Changing a nanobody against a DUF4168 domain-containing protein

A largely helical surface that mixes greasy side chains with charged and polar ones sets a binder a chemical problem: covering the hydrocarbon without stranding polar groups away from water. The site considered here, on a DUF4168 domain-containing protein, is such a surface. The binder is a 126-residue nanobody with three recognition loops, CDR1, CDR2 and CDR3.

Target sequence: MKNIIFALFALGISLQQVQAASAEQYVQAVEKINENYQQDTRNFLKTLDPMQRGFTAAQQAGFCQILGKYANDLYQAADVNRAYLDKQYANITKKDVIAQVLSSKEMQMLKRYNVQCNLN

Starting nanobody: EVQLLESGGGLVQAGDSLRLSCAASGRTFFNIIPGWFRQAPGKEREFVAAIYWSGGSTYYADSVKGRFTISRDNAKNTVYLQMNSLKPEDTAIYYCAARGLFLLLPATRTSGYNYWGQGTQVTVSS

The predicted pose of the binder on its target:
Amino acid sequence: MKNIIFALFALGISLQQVQAASAEQYVQAVEKINENYQQDTRNFLKTLDPMQRGFTAAQQAGFCQILGKYANDLYQAADVNRAYLDKQYANITKKDVIAQVLSSKEMQMLKRYNVQCNLN
Amino acid sequence: EVQLLESGGGLVQAGDSLRLSCAASGRTFFNIIPGWFRQAPGKEREFVAAIYWSGGSTYYADSVKGRFTISRDNAKNTVYLQMNSLKPEDTAIYYCAARGLFLLLPATRTSGYNYWGQGTQVTVSS
């Protein structure tokens, strides 16, 4: 439990996203998000037949869910930690983060195998 | 993992130009945002140039703005630093670096760069 502001509520205690105590802790949070994404994609790739030449519809849906979670986690980390961001990113949106995730070299390669994701 | 290898350094005279290259290898499912840093003897490593994630926008330290140009060839996984009008104060070891994630921190923040090359020496004599 790092950087959690303790709050008492009349109906109970809830966990909420809180700003990291430092920019270095924000970096660590993003690194954890990247590690989880890498693990999720490795686990997903293990489910593929080594001889298959693309994803089935169910496989594409599963991979797109992994990407959607990744983009959402990145956005939420940035949104809670806007104080540490470069000022040019002060108004960054989830759509901006999704566009960046989809622009990666790895994603451009997957488009050649007809893998496309509509993320919100 | 990402491995970075710089080349193109050397000894030149004030006013000369050099082009540094940084070849990236390895594979990852997240973006790598490349940048250049330099370190003169006895000084801390300082920011030189970076390409931002949104649309490939560039950012430069004030001391090099107008003289240096960062560029990227995604097909070759290579980042370039074109250095024009070199001055003796540009003498340093130049490091290619990359941000391995969507940190969105100021480009000058060294701790945001997870991948570093071994460096290439640039020496500018007067």

Residues are numbered sequentially along each chain, not by an antibody convention. Every structure and every effect of a change is computed, and none is measured. Each round alters the incumbent, the best design so far, and is judged against it.

Round 1. Phe29→Tyr adds a hydroxyl to a ring in CDR1. The starting nanobody has no reliably modelled position on the target, so the old residue has no known partners. The change yields a binder predicted to be about equivalent to the incumbent, which stays. The placement remains uncertain and offers no explanation.

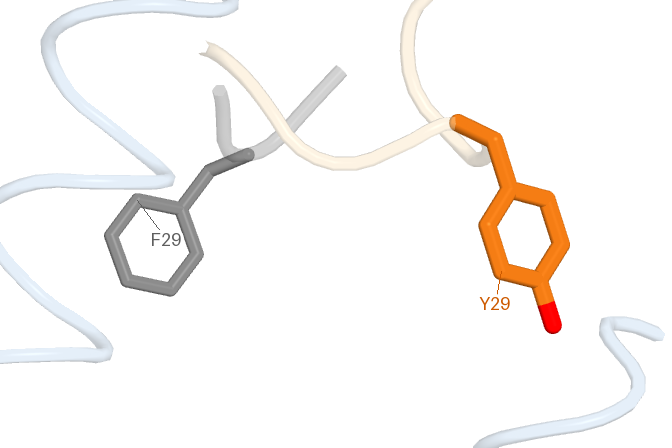
Phe29→Tyr, with the old binder overlaid on the new pose and no target residue near enough to draw; close-ups show old side chains in gray, new ones in orange and target residues in blue. In every panel, a dashed line is a polar contact in that particular model; the text follows the consensus of the predictions, so the two can differ.

Round 2. Phe29→Leu in CDR1 comes with Leu105→Arg in CDR3, and neither original residue has assignable contacts. Predicted affinity declines from the incumbent's. The variant is not dependably docked either, and the effect of losing a ring cannot be separated from that of adding a charge.

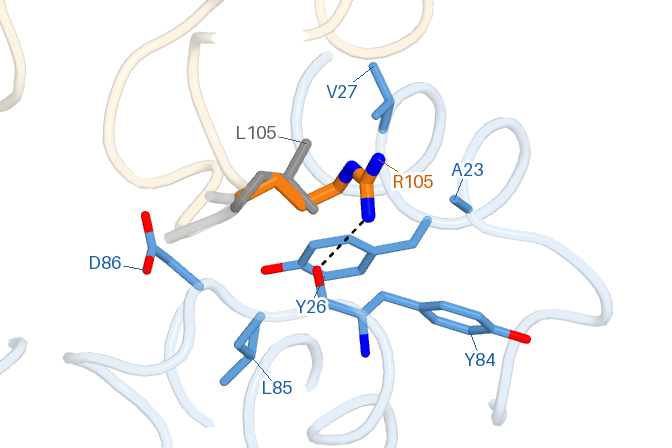
Leu105→Arg, with target Ala23, Tyr26, Val27, Tyr84, Leu85 and Asp86.

Round 3. Leu103→Lys puts a positive charge in place of a CDR3 leucine whose partners are unknown. The change is predicted to hinder binding. Lysine is costly to bury, which would matter if this position faces nonpolar surface, but the docking is too uncertain to confirm that.

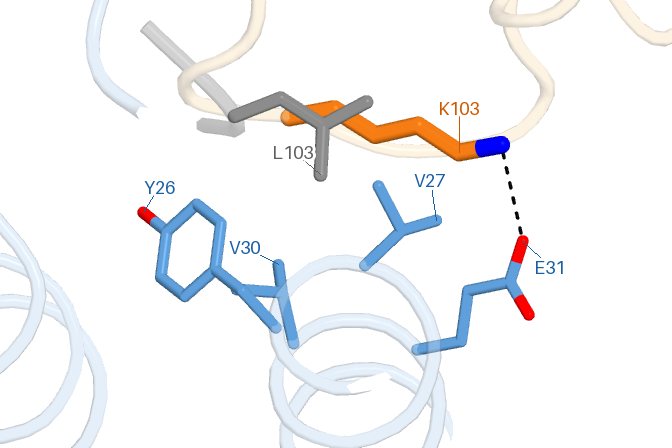
Leu103→Lys, with target Tyr26, Val27, Val30 and Glu31.

Round 4. Phe30→Ser trades a CDR1 ring, also without defined contacts, for a small polar side chain. The result is a looser binder in the prediction. With neither version reliably placed, the cause stays open.

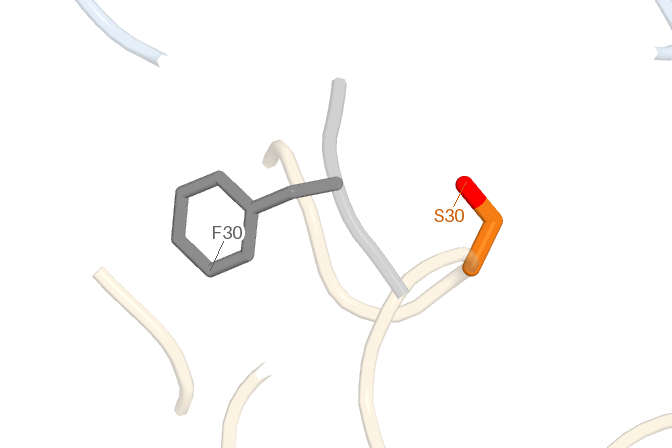
Phe30→Ser, with the old binder overlaid on the new pose and no target residue within drawing range.

Round 5. Leu104→Thr shortens another CDR3 leucine of unknown contacts and gives it a hydroxyl. Computed affinity falls below the incumbent's. No trustworthy pose emerges, so lost nonpolar surface is only one possible reason.

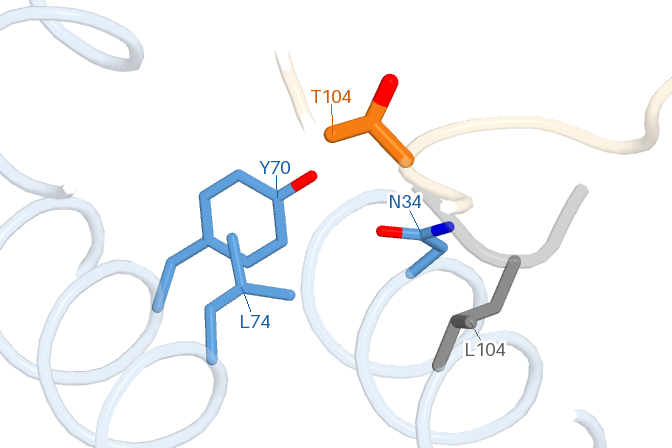
Leu104→Thr, with the old binder overlaid on the new pose, beside target Asn34, Tyr70 and Leu74.

Round 6. Ala107→Pro closes a ring onto the CDR3 backbone, where the alanine has no established partner. This is predicted to help binding, and the variant becomes the incumbent. Contacts can now be read, yet the proline only grazes target Asp86. Because proline restricts backbone rotation, it may work by holding the loop in a shape that suits the site.

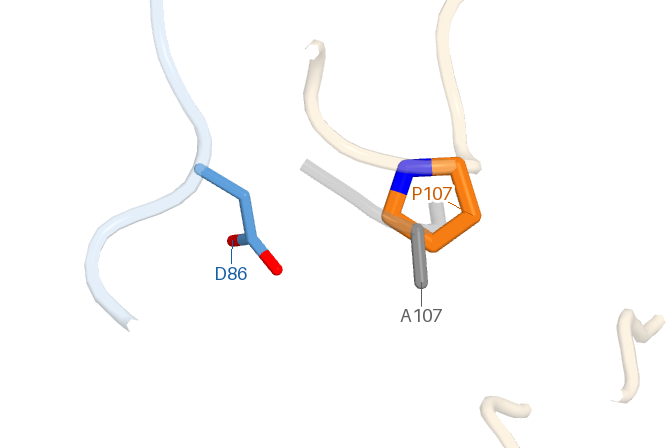
Ala107→Pro, with target Asp86.

Round 7. Phe102→Tyr alters a CDR3 ring that nestles against target Tyr70, Leu74, Gln100 and Val101. It yields a binder expected to be looser than the incumbent. The tyrosine keeps those neighbours and adds a hydrogen bond to the backbone of target Gln100. In this mostly nonpolar setting, the bond probably fails to repay the cost of stripping water from the hydroxyl.

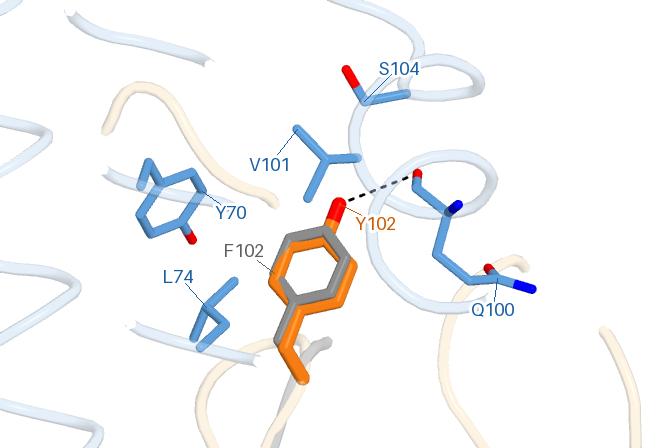
Phe102→Tyr, with target Tyr70, Leu74, Gln100, Val101 and Ser104.

Round 8. Tyr52→Phe removes the hydroxyl from a CDR2 residue in light contact with target Gln88 and Tyr89. Predicted affinity drops. The new ring rests against target Tyr89, while binder Leu104 loses its backbone hydrogen bond to target Tyr26. A shift in the seating of CDR3 may be involved, though the contacts do not settle it.

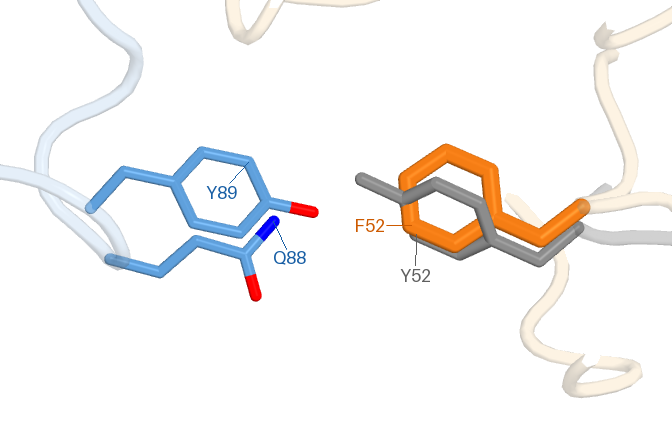
Tyr52→Phe, with target Gln88 and Tyr89.

Round 9. Ser111→Ile enlarges a CDR3 residue that just brushes target Glu24 and Val27. For this binder, the change is computed to aid binding, and it is carried forward. Isoleucine lies against target Ala23, Glu24 and Val27, and likely covers hydrocarbon on the helix that serine is too short to reach.

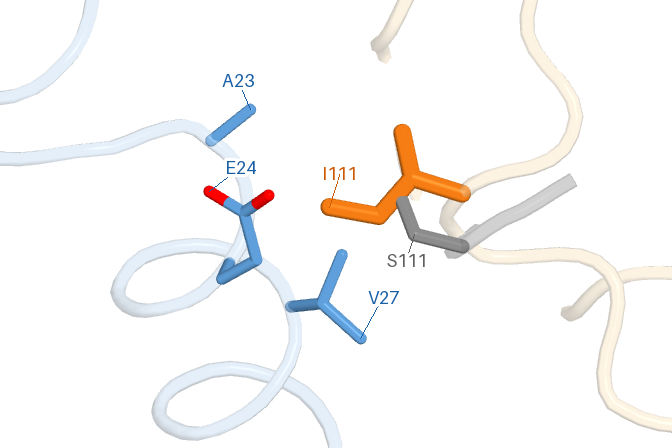
Ser111→Ile, with target Ala23, Glu24 and Val27.

Round 10. Asn114→His replaces a CDR3 residue that is hydrogen-bonded to target Glu31. The variant is predicted to bind about as well as the incumbent and is not kept. Histidine preserves the bond and also leans on the glutamate, suggesting that either polar side chain can serve here.

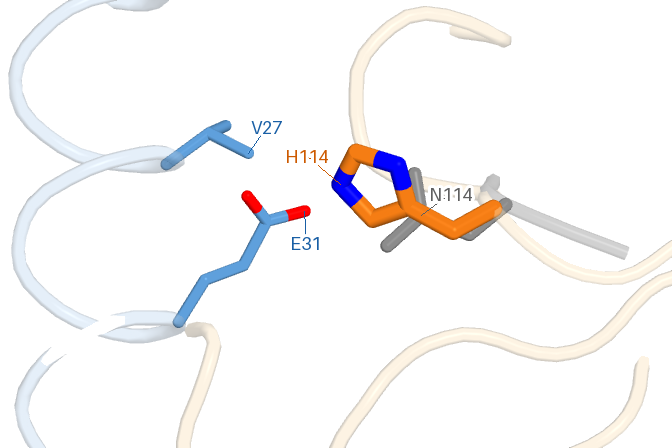
Asn114→His, with target Val27 and Glu31.

Round 11. Leu105→Ile moves the branch point of a side chain lying against target Tyr26 and Tyr84. Modelled affinity shows no real departure from the incumbent's, so leucine stays. Isoleucine retains only the Tyr26 contact, which suggests some tolerance for shape at this nonpolar position.

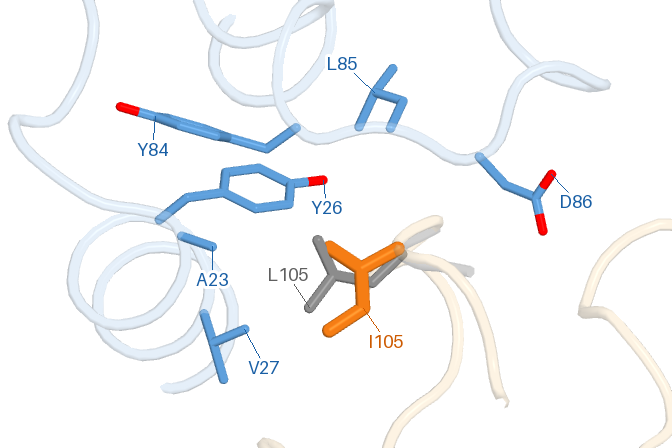
Leu105→Ile, with target Ala23, Tyr26, Val27, Tyr84, Leu85 and Asp86.

Round 12. Tyr52→Ser and Leu104→Ala shrink two residues that both now rest on target Tyr89. The Leu104 backbone also hydrogen-bonds to target Tyr26 and to the backbone of target Asp86. The pair is predicted to hinder binding. Alanine keeps those bonds and contacts target Leu85 and Tyr89, while serine only skims target Gln88 and Tyr89. Thinner coverage of Tyr89 is a plausible cause, but neither change is isolated.

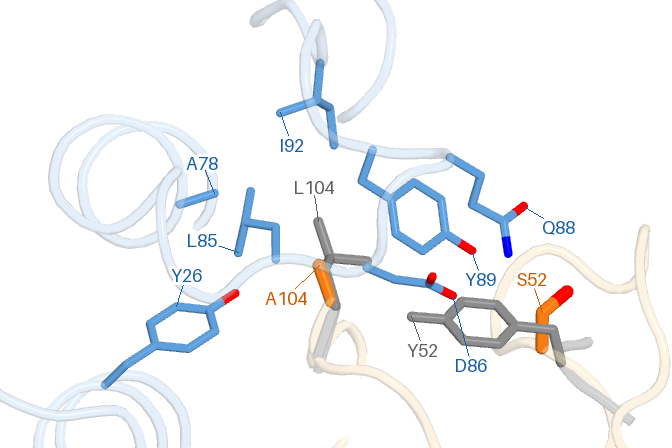
Leu104→Ala and Tyr52→Ser, with target Tyr26, Leu85, Asp86, Gln88, Tyr89 and Ile92.

Round 13. Leu103→Ile and Leu105→Ile are made together. Leu103 sits against target Tyr26, Val27 and Val30, and Leu105 against target Tyr26 and Tyr84. The pair yields a tighter predicted binder, the new incumbent. Ile103 keeps the two valines, and Ile105 reaches target Tyr26, Val27 and Tyr84. Elsewhere, binder Asn77 hydrogen-bonds to target Lys105, the binder Leu101 backbone bonds to target Asn34, and binder Phe102 meets target Val97, although the bond from binder Leu104 to target Tyr26 is lost. Since Leu105→Ile alone made little difference, the gain appears to need Ile103, by itself or in combination. Branching close to the backbone may reseat the loop.

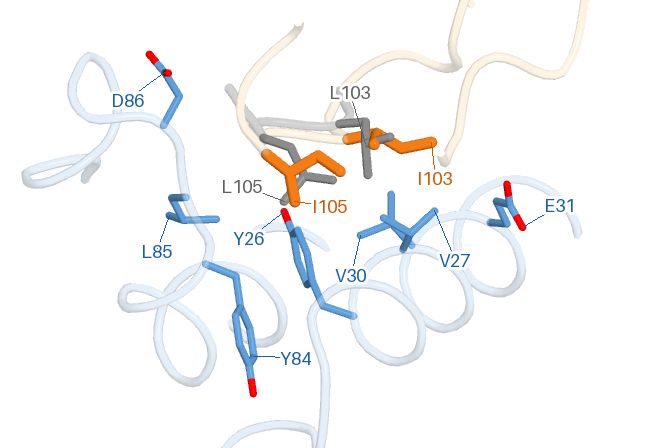
Leu105→Ile and Leu103→Ile, with target Tyr26, Val27, Val30, Glu31, Tyr84, Leu85 and Asp86.

Round 14. Arg27→Ser removes a charge from a CDR1 position with no lasting contact on the target. Predicted affinity is essentially level, and the incumbent stands. Serine finds no consistent partner either, as expected of a position outside the interface.

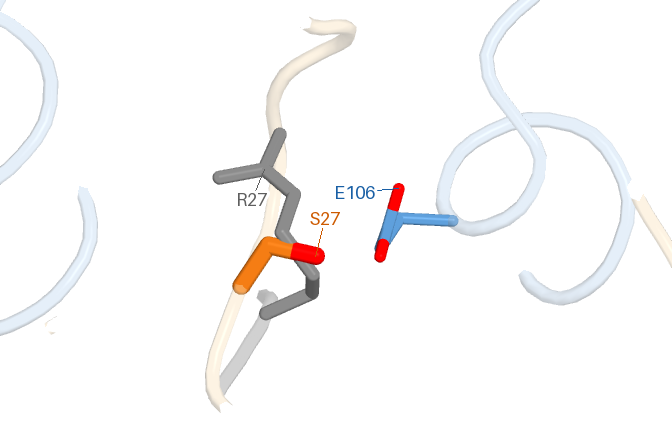
Arg27→Ser, with target Glu106.

Round 15. Phe30→Asn puts an amide in place of a ring that lies on target Asn34. The change is about neutral for computed binding and is not adopted. Asparagine contacts target Lys105 instead. Binder Asn77 loses its bond to that lysine, binder Arg109 its salt bridge with target Glu24, and binder Ile111 its contact with target Val27. The contacts do not explain why these losses cost so little.

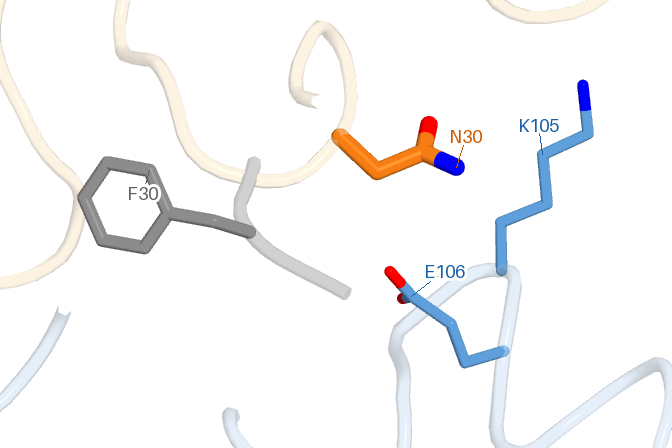
Phe30→Asn, with the old binder overlaid on the new pose, beside target Lys105 and Glu106.

Round 16. Ser57→Gly deletes a CDR2 side chain in marginal contact with target Gln88. It yields a binder predicted to be tighter, which takes over as incumbent. Glycine has no persistent partner, but binder Phe29 now settles against target Gln38 and hydrogen-bonds to it through its backbone, while the bond from binder Leu101 to target Asn34 disappears. The benefit is probably indirect, with glycine's backbone freedom letting neighbouring loops adjust.

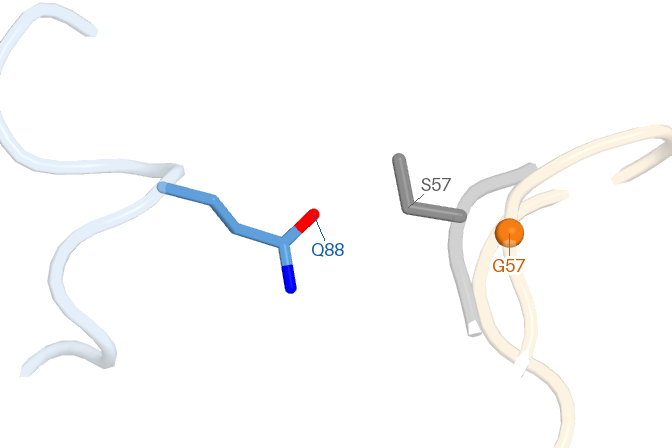
Ser57→Gly, with target Gln88.

The best design overall carries Ser57→Gly, Leu103→Ile, Leu105→Ile, Ala107→Pro and Ser111→Ile. It fares far better than the starting nanobody in the predictions, and its interface is confidently modelled.

Final nanobody: EVQLLESGGGLVQAGDSLRLSCAASGRTFFNIIPGWFRQAPGKEREFVAAIYWSGGGTYYADSVKGRFTISRDNAKNTVYLQMNSLKPEDTAIYYCAARGLFILIPPTRTIGYNYWGQGTQVTVSS

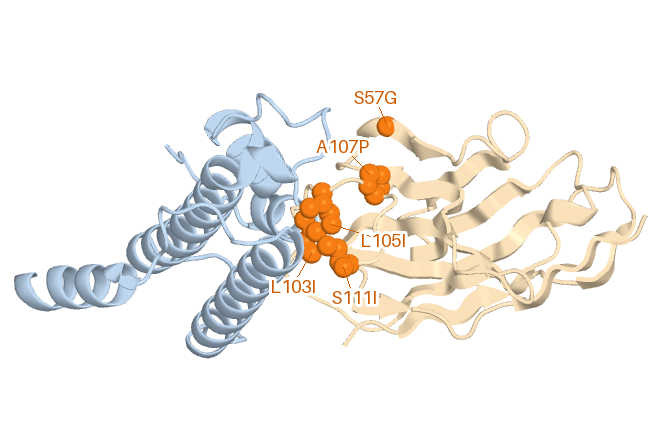
The whole final complex, with the target in pale blue, the binder in pale orange and side chains that differ from the start as orange spheres.

Against this target, the predictions favor a nonpolar CDR3. Binder Phe102 sits among target Leu74, Val97, Gln100 and Val101. Isoleucines at binder positions 103, 105 and 111 cover the helix face running from target Ala23 to Val30, with Ile105 also reaching target Tyr84. Binder Leu104 rests on target Tyr89. Backbone hydrogen bonds run from binder Phe102 and Leu104 to target Tyr26, and from Leu104 to target Asp86. Proline at binder position 107 and glycine at 57 seem to help through loop shape.

Aromatic binder residues flank this core: Tyr52 and Trp53 on target Tyr89, Phe29 along the helix from target Gln38 to Leu45, and Phe30 on target Asn34 and Gln38, though asparagine is tolerated at position 30. Target Glu24 and Glu31 take polar partners, arginine at binder position 109 and asparagine or histidine at 114.

The predictions argue against a hydroxyl on binder Phe102 and against removing the one on Tyr52. From rounds without a reliable pose, they also disfavor lysine at binder position 103, threonine at 104 and serine at 30. The paired changes Phe29→Leu with Leu105→Arg, and Tyr52→Ser with Leu104→Ala, are likewise best avoided.